Interviewer: The target is an ASCH domain-containing protein from the Parcubacteria group: MPNKAYTLRFSKVNRDSWNAIRLGAKKIETRAATVRYREIRAGDTLAFVCGRTRFKKRARRVRIFPTVASLLRTYRVTDINPYLSSAKELRAKYDSFSKYREKIRRHGLIAIELKE

The starting antibody Fv, numbered sequentially along its heavy (H:) and light (L:) chains, is: VH: EVQLQQSGPELVQPGASVKISCKTSGYDSSYLYIHWVKQSHGKSLEWIGGIFFGNGRTSYKQSFKDKATLTVDKSSSTAYMELNSLTSEDSAVYYCATKTGNYWGQGTLVTVSA VL: DILLTQSPAILSVSPGERVSFSCRASQSVGDNLHWFQQRINGSPRLLIEYATDLMSGIPSRFSGSGSGTDFTLTINSVESEDIADYYCQQDRSQPSTFGSGTKLEIK

The predicted pose of the binder on its target:
Amino acid sequence: MPNKAYTLRFSKVNRDSWNAIRLGAKKIETRAATVRYREIRAGDTLAFVCGRTRFKKRARRVRIFPTVASLLRTYRVTDINPYLSSAKELRAKYDSFSKYREKIRRHGLIAIELKE
Amino acid sequence: EVQLQQSGPELVQPGASVKISCKTSGYDSSYLYIHWVKQSHGKSLEWIGGIFFGNGRTSYKQSFKDKATLTVDKSSSTAYMELNSLTSEDSAVYYCATKTGNYWGQGTLVTVSA
Amino acid sequence: DILLTQSPAILSVSPGERVSFSCRASQSVGDNLHWFQQRINGSPRLLIEYATDLMSGIPSRFSGSGSGTDFTLTINSVESEDIADYYCQQDRSQPSTFGSGTKLEIK
């Protein structure tokens, strides 16, 4: 099994999500499944970076979903983002990122289950 | 490591309310998610609900949404569960636990006497 | 709600024996099934998360298997400290639910 390292960056406005990962309230990291992210495999090391600070987690399991709806048949919204409680809120959060609706439609979503 | 210390046992009259505390330590509580679980004598564990310290957002099992109220106090790093309108069916041990289930409080015995 | 059925209610074995605990879900939970130990007067203790992942600090004599609806916890050589109740829990869909438990006794 390849054991590679990847950097996942968080803007400062998303520091709460970064901290929620660090302390376990956010169990699932998701990204539009662009080519770079599709290379991530179970066992890989993920460096989570916000500003000058970083921590590491390992990927426990990686899944790709064609749509937000398919993602939510597997995972609860609160496990993806503990600050959100509904599919509507999650879609709005994704829509707040530049061109993310189109990126998700085109590439789907990657979901990364995290462990130490 | 996270530590969860619960308030002591309660002996209460039917119709009263009780507020159980769960003091967290070991990490910044602002990013902890706390679940509450009921265990009646001779019965299994039953999930009541959970609360995120970060924003106070709650989730409840439907059967408990009119029975239990979950709150947090960030300044004291303490989660609370208030149970109202107590009956003998509410007599149980109540636990707080972290979302992953790897840290549990010691439990709080609530006895509702006739 | 997803019902978890544990069987048997009581397991009575001698020290050193292999023992298996069964948990069956009323609908698929994938691998979102977790095993807990609870000693008398103690709090639940997470042994295995996600059906198979042994928690740090848990003895290697404990193992878990299964997916979907049928799950097994195994102790390959029972020790006296293993006297406890054992519960499964699903967290695939809310509300999270627990099995009725299996009591382990040592002869």

Designer: Every structure and outcome here is a computed prediction, with no experiment to confirm it.

Interviewer: The first design combines H:F52M and H:G54N. H:F52 rests against target A25, P82 and Y83, while H:G54 just grazes Y83. Is it worth synthesizing if I want tighter binding?

Designer: No, it is predicted to bind far worse than the starting design, which remains the incumbent. The variant cannot be placed reliably on the target. Methionine may be a poor substitute for a flat ring against proline and tyrosine, or asparagine may crowd the glycine's spot, but I can't separate the swaps.

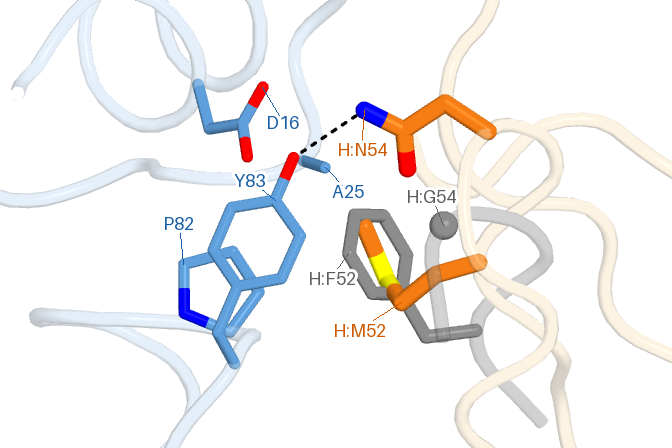
H:F52M and H:G54N near target D16, A25, P82 and Y83, with old side chains gray, new ones orange and target residues blue. Throughout, dashed lines are the polar contacts of just the one model drawn; a bond that most other predictions lack is treated as absent in the text.

Interviewer: Take H:F52D with H:R57K. The phenylalanine covers that same patch, and H:R57, also in CDR-H2, lies against target S85 and hydrogen-bonds to it and to the Y83 backbone. Is the pair an upgrade?

Designer: No, a large predicted downgrade, with no dependable binding geometry. A charged aspartate plausibly suits that largely nonpolar patch badly, though the lysine could contribute too.

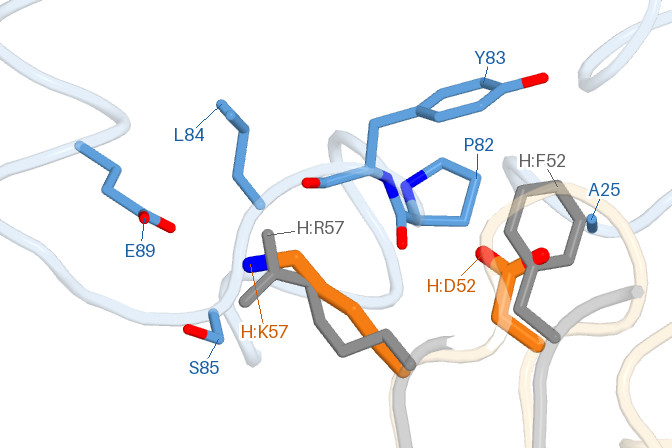
H:F52D and H:R57K laid onto the incumbent's pose, near target A25, P82, Y83 and S85.

Interviewer: In CDR-L1, L:D31 forms salt bridges with target R60 and R61. Would you expect L:D31K to destabilise the complex?

Designer: Yes, I expect it to be severely destabilised. The modelled arrangement is too uncertain to show where the lysine goes. The likely cause is charge reversal, which turns attraction to those arginines into repulsion.

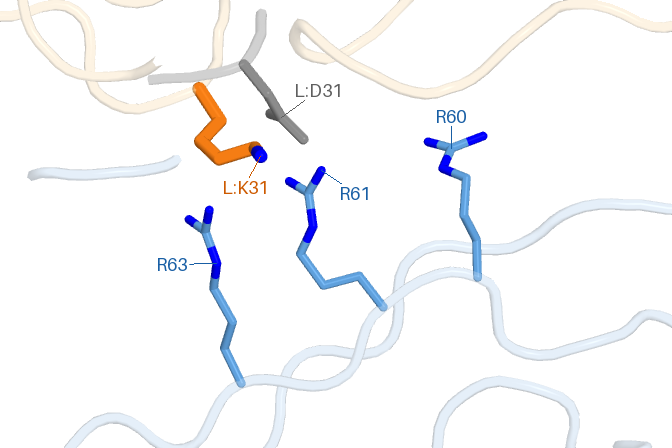
L:D31K beside target R60, R61 and R63.

Interviewer: H:Y31, in CDR-H1, hydrogen-bonds to target D16 and N19 and nestles against them and L23. Could H:Y31L cost the binder some of its grip?

Designer: Yes, the predicted grip loosens sharply, and no trustworthy pose emerges. This target helix presents both polar and greasy side chains. Tyrosine can serve both with its hydroxyl and ring, whereas leucine is shorter and its side chain cannot hydrogen-bond, which may explain the loss.

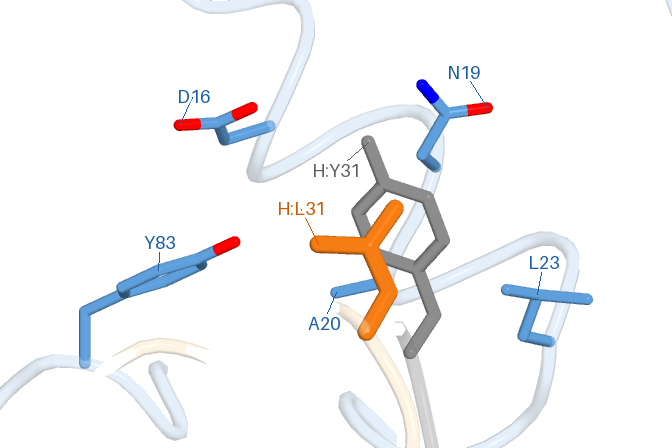
H:Y31L with target D16, N19, A20 and L23.

Interviewer: I'm thinking about H:Y31W at that helix, together with L:Y50W in CDR-L2. L:Y50 hydrogen-bonds to target K27 and leans on R60. Worth it?

Designer: Probably not; binding is predicted to fall steeply. The new contacts can't be read with any confidence. Tryptophan is aromatic too, but it is bulkier and holds its hydrogen-bond donor elsewhere, so either site might fail to accommodate it.

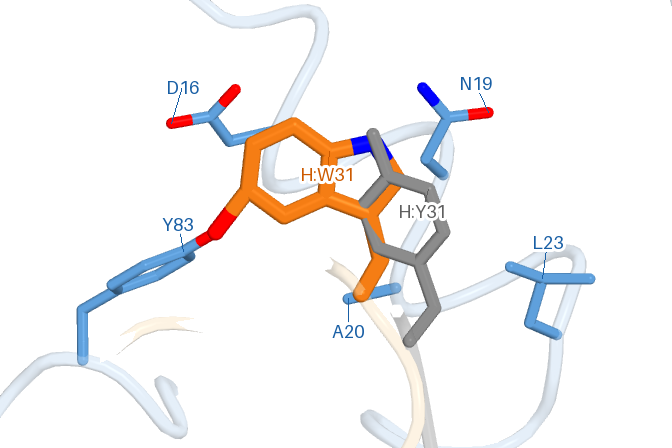
H:Y31W near target D16, N19 and L23.

Interviewer: H:Y31E with H:R57Y replaces both the ring on target D16, N19 and L23 and the arginine bonded to Y83 and S85. What is the net effect on binding?

Designer: A large net loss is predicted, without a well-defined complex. Glutamate would bring negative charge toward target D16, and tyrosine may not reproduce the arginine's hydrogen bonds. Either could be responsible.

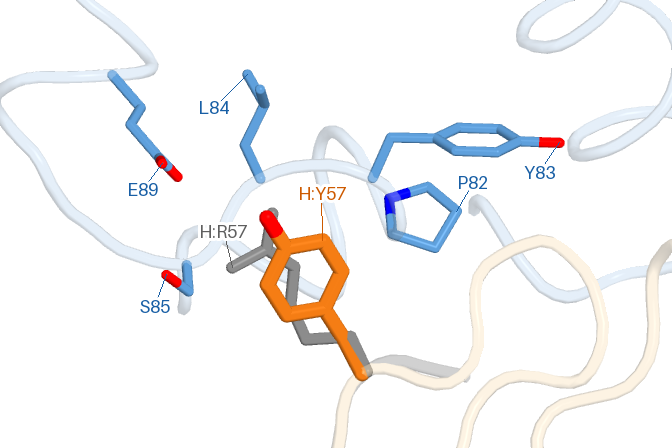
H:R57Y laid onto the incumbent's pose, near target Y83, S85 and E89.

Interviewer: L:G30, in CDR-L1, makes no consistent contact with the target. Is L:G30E worth synthesizing for tighter binding?

Designer: Yes, likely worth it: predicted binding improves, and this becomes the incumbent. The glutamate forms a salt bridge with target R63, although L:D53 loses its bridge to R60. The target strand carrying R60, R61 and R63 is strongly positive, so an acid beside L:D31 probably takes advantage of a charge that glycine leaves unused.

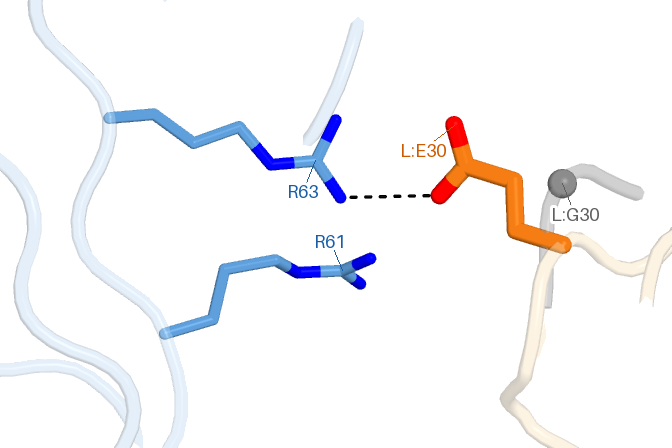
L:G30E beside target R61 and R63.

Interviewer: With L:E30 carried forward, consider H:Y27V in CDR-H1. The tyrosine sits against target L23. Is valine an upgrade?

Designer: Yes, a predicted upgrade, and it joins the incumbent. Valine also sits against L23, so the contacts alone don't explain the gain. Perhaps a compact hydrophobic side chain is enough for that leucine and fits the loop more easily.

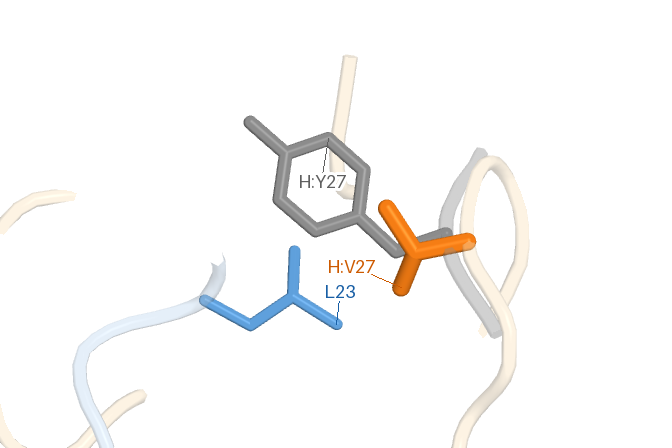
H:Y27V next to target L23.

Interviewer: In this incumbent, H:Y31 hydrogen-bonds to target D16 and lies along D16, N19 and L23, while H:G54 brushes Y83. Would you expect H:Y31I plus H:G54V to destabilise the complex?

Designer: Yes, the prediction is a much less stable complex, with no clear placement of the binder. Isoleucine lacks the ring and hydroxyl, as leucine does. Valine might also strain a loop that relies on glycine's flexibility, but this pairing can't establish that.

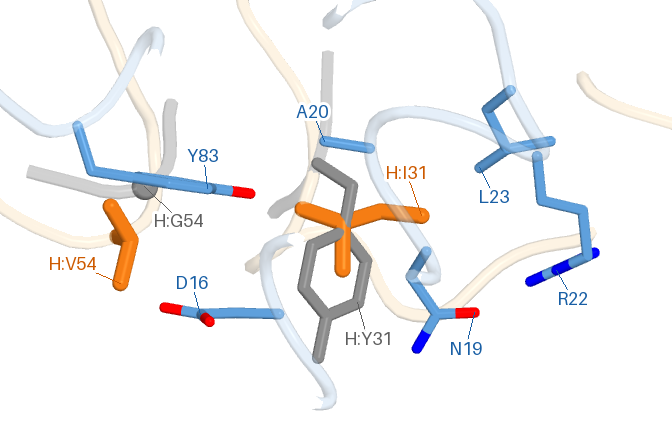
H:Y31I and H:G54V with target D16, N19, L23 and Y83.

Interviewer: H:R57 now hydrogen-bonds to target S85 and the Y83 backbone and pairs with E89. H:N102, in CDR-H3, has no regular partner. Could H:R57N with H:N102K cost some grip?

Designer: No, the modelled grip tightens, and both swaps enter the incumbent. H:N57 keeps the bond to the Y83 backbone while giving up S85 and E89, and H:K102 forms a salt bridge with target E116. H:N55 also settles against Y83, though L:D91 ends up near the similarly charged target D79. The new bridge and a snugger CDR-H2 may outweigh the costs, but neither swap can take the credit alone.

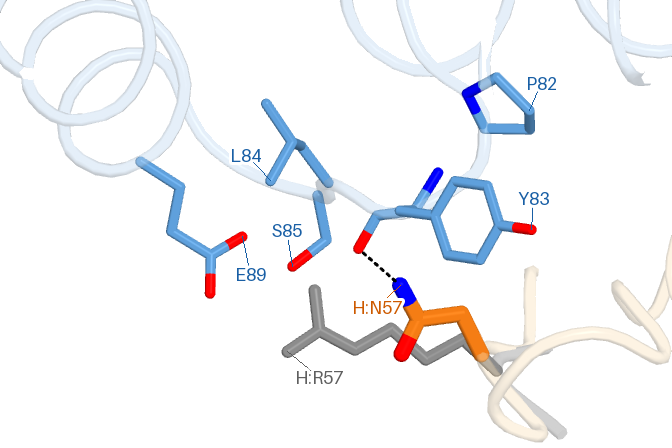
H:R57N near target Y83, S85 and E89.

Interviewer: I'm considering H:N55M. That asparagine touches target Y83 and hydrogen-bonds to its backbone. Worth it?

Designer: Probably not; binding is predicted to fall below the incumbent's. Methionine still touches Y83 but loses the hydrogen bond, and H:N57 shifts its bond from the backbone of Y83 to that of P82. The close approach of L:D91 to target D79 disappears, apparently without compensating. I infer that this stretch of target backbone prefers a polar partner.

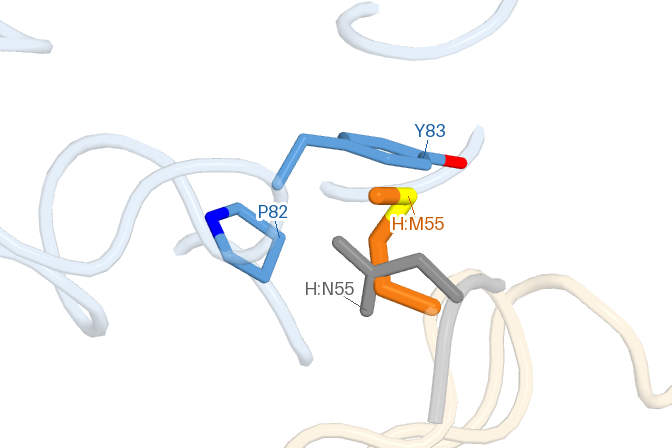
H:N55M beside target P82 and Y83.

Interviewer: H:S30, in CDR-H1, only skims target Y83. What is the net effect of giving the incumbent H:S30D?

Designer: Essentially no net effect on computed binding, so the serine stays. The aspartate finds no lasting partner, which suggests that this position is peripheral to the interface.

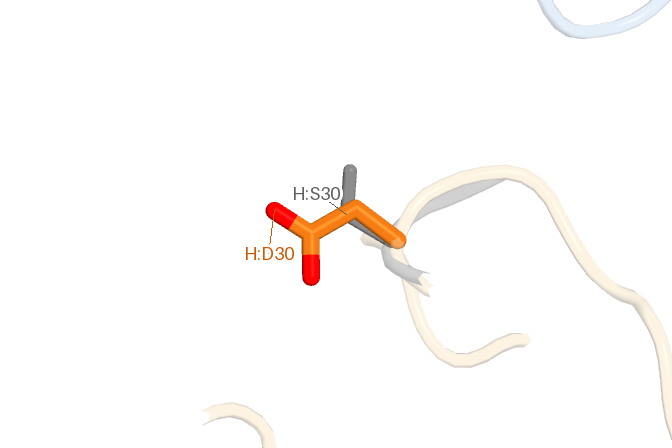
H:S30D, with no target residue near enough to be drawn.

Interviewer: L:E30 has its salt bridge with target R63. Is L:E30K worth making if tighter binding is my goal?

Designer: No, it is expected to bind worse. Lysine puts a positive charge close to R63. Elsewhere, H:N55 stops packing against target Y83, H:N57 loses its bond to that residue's backbone, and L:D91 loses its salt bridge with target R76. With glutamate ahead of both glycine and lysine, charge matching is the likely explanation.

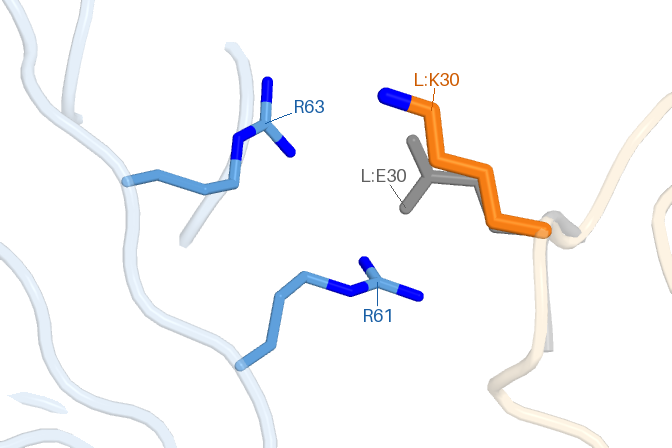
L:E30K beside target R61 and R63.

Interviewer: H:Y31 still lies along target D16, N19 and L23, with its hydrogen bond to D16. Is H:Y31K an upgrade?

Designer: No, a major downgrade in the prediction, leaving no credible pose to inspect. Lysine could in principle pair with D16, but a flexible charged chain probably cannot replace the way tyrosine fits along the helix.

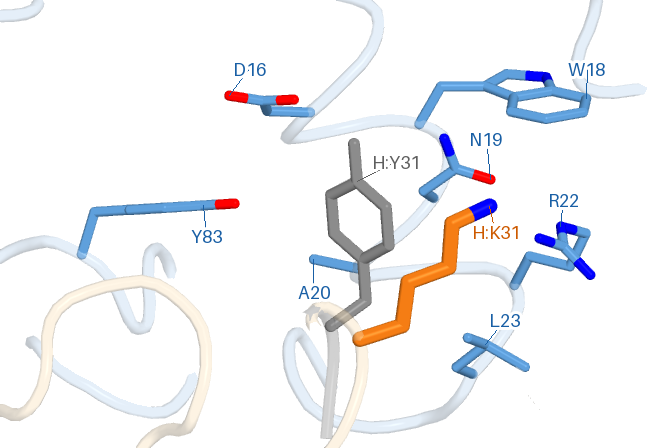
H:Y31K laid onto the incumbent's pose, near target D16, N19, R22 and L23.

Interviewer: In CDR-L3, L:R92 makes only glancing contact with target R73, T74 and R76. Would you expect L:R92K to destabilise the complex?

Designer: No, predicted stability stays about the same, and the incumbent keeps arginine. The lysine sits near the positive target R63 with no evident penalty. Presumably the arginine contributes little, and the swap preserves the overall charge.

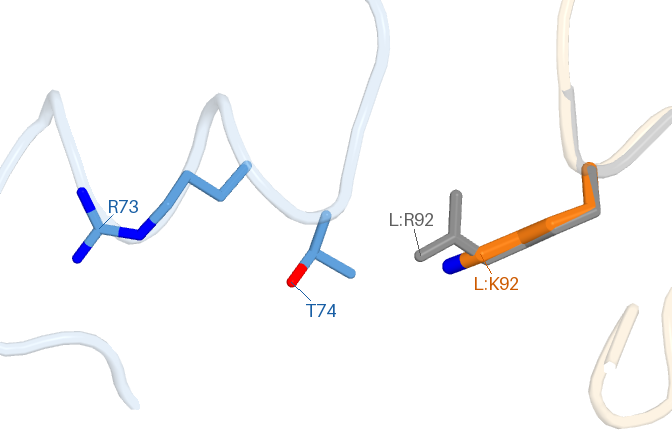
L:R92K with target R73 and T74.

Interviewer: Consider H:Y31W with H:F52Y. The present rings cover target D16, N19 and L23, and target A25, P82 and Y83, respectively. Could these swaps cost some grip?

Designer: Yes, the computed grip loosens greatly. Yet H:W31 keeps the same neighbours and the hydrogen bond to D16, H:Y52 covers the same patch, and H:Y33 gains contact with P82. The contacts don't account for the drop. Extra bulk at H:31 or a poorly accommodated hydroxyl at H:52 is possible, but those are guesses.

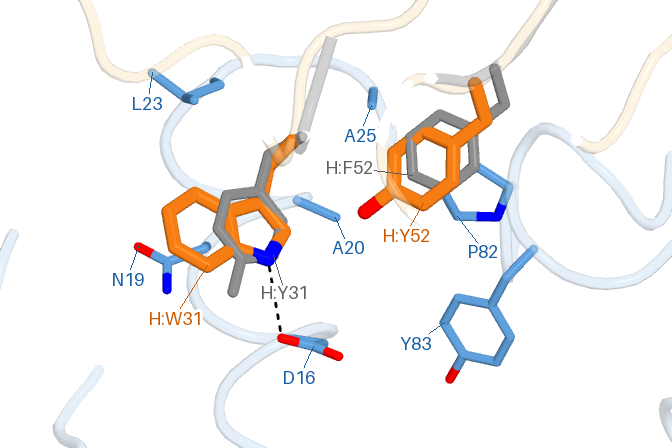
H:Y31W and H:F52Y with target D16, N19, L23, A25, P82 and Y83.

Interviewer: I'm thinking about L:Y50Q, replacing the tyrosine that hydrogen-bonds to target K27 and rests on R60. Worth it?

Designer: Not for binding; little change is expected, so the incumbent stands. Glutamine loses the K27 bond but still rests on R60 and hydrogen-bonds to it through its own backbone. L:D53 regains its bridge to R60 and L:D91 is no longer close to target D79, while H:Y33 and H:T100 lose their packing on target A25 and G24. These gains and losses may roughly cancel.

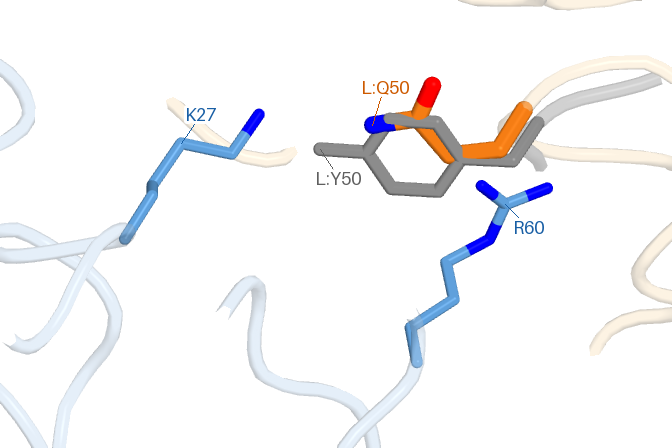
L:Y50Q beside target K27 and R60.

Interviewer: Which design is best overall?

Designer: The one carrying L:G30E, H:Y27V, H:R57N and H:N102K. Its interface is modelled with confidence, and it is predicted to bind far better than the start: VH: EVQLQQSGPELVQPGASVKISCKTSGVDSSYLYIHWVKQSHGKSLEWIGGIFFGNGNTSYKQSFKDKATLTVDKSSSTAYMELNSLTSEDSAVYYCATKTGKYWGQGTLVTVSA VL: DILLTQSPAILSVSPGERVSFSCRASQSVEDNLHWFQQRINGSPRLLIEYATDLMSGIPSRFSGSGSGTDFTLTINSVESEDIADYYCQQDRSQPSTFGSGTKLEIK

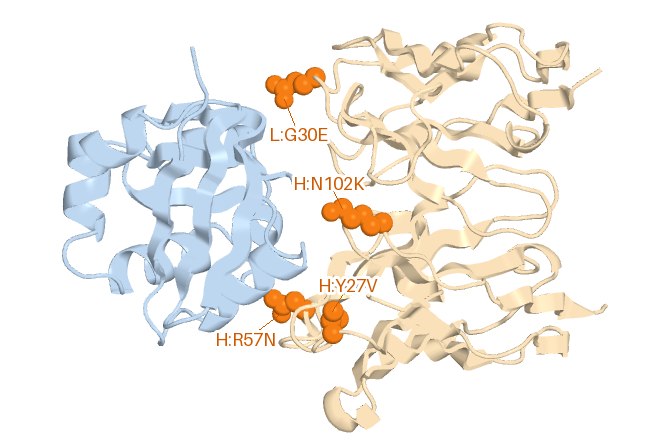
The whole final complex, with the target pale blue, the binder pale orange and side chains that differ from the start as orange spheres.

Interviewer: So what does this target want from a binder?

Designer: The predictions favor tyrosine at H:31, against the target helix bearing D16, N19 and L23. Leucine or lysine alone is very costly there, as is every paired swap involving that position. They also support keeping H:F52 on target A25, P82 and Y83, with glycine at H:54, although neither is ever changed alone. Small polar side chains suit the nearby target backbone, with asparagine preferred over methionine at H:55, and a compact valine at H:27 suits target L23.

They also favor matching charges locally: acids at L:30 and L:31 facing target R60, R61 and R63, and lysine at H:102 facing E116, the latter supported only together with H:N57. H:K99 pairs with target D79 and L:D91 with target R76 in the model, though no swap tests them. H:30, L:50 and L:92 each tolerate a substitution without gain. What the predictions discourage is lysine in place of the CDR-L1 acids, losing the hydrogen bond from H:55 to the target backbone, and assuming that similar aromatic rings are interchangeable.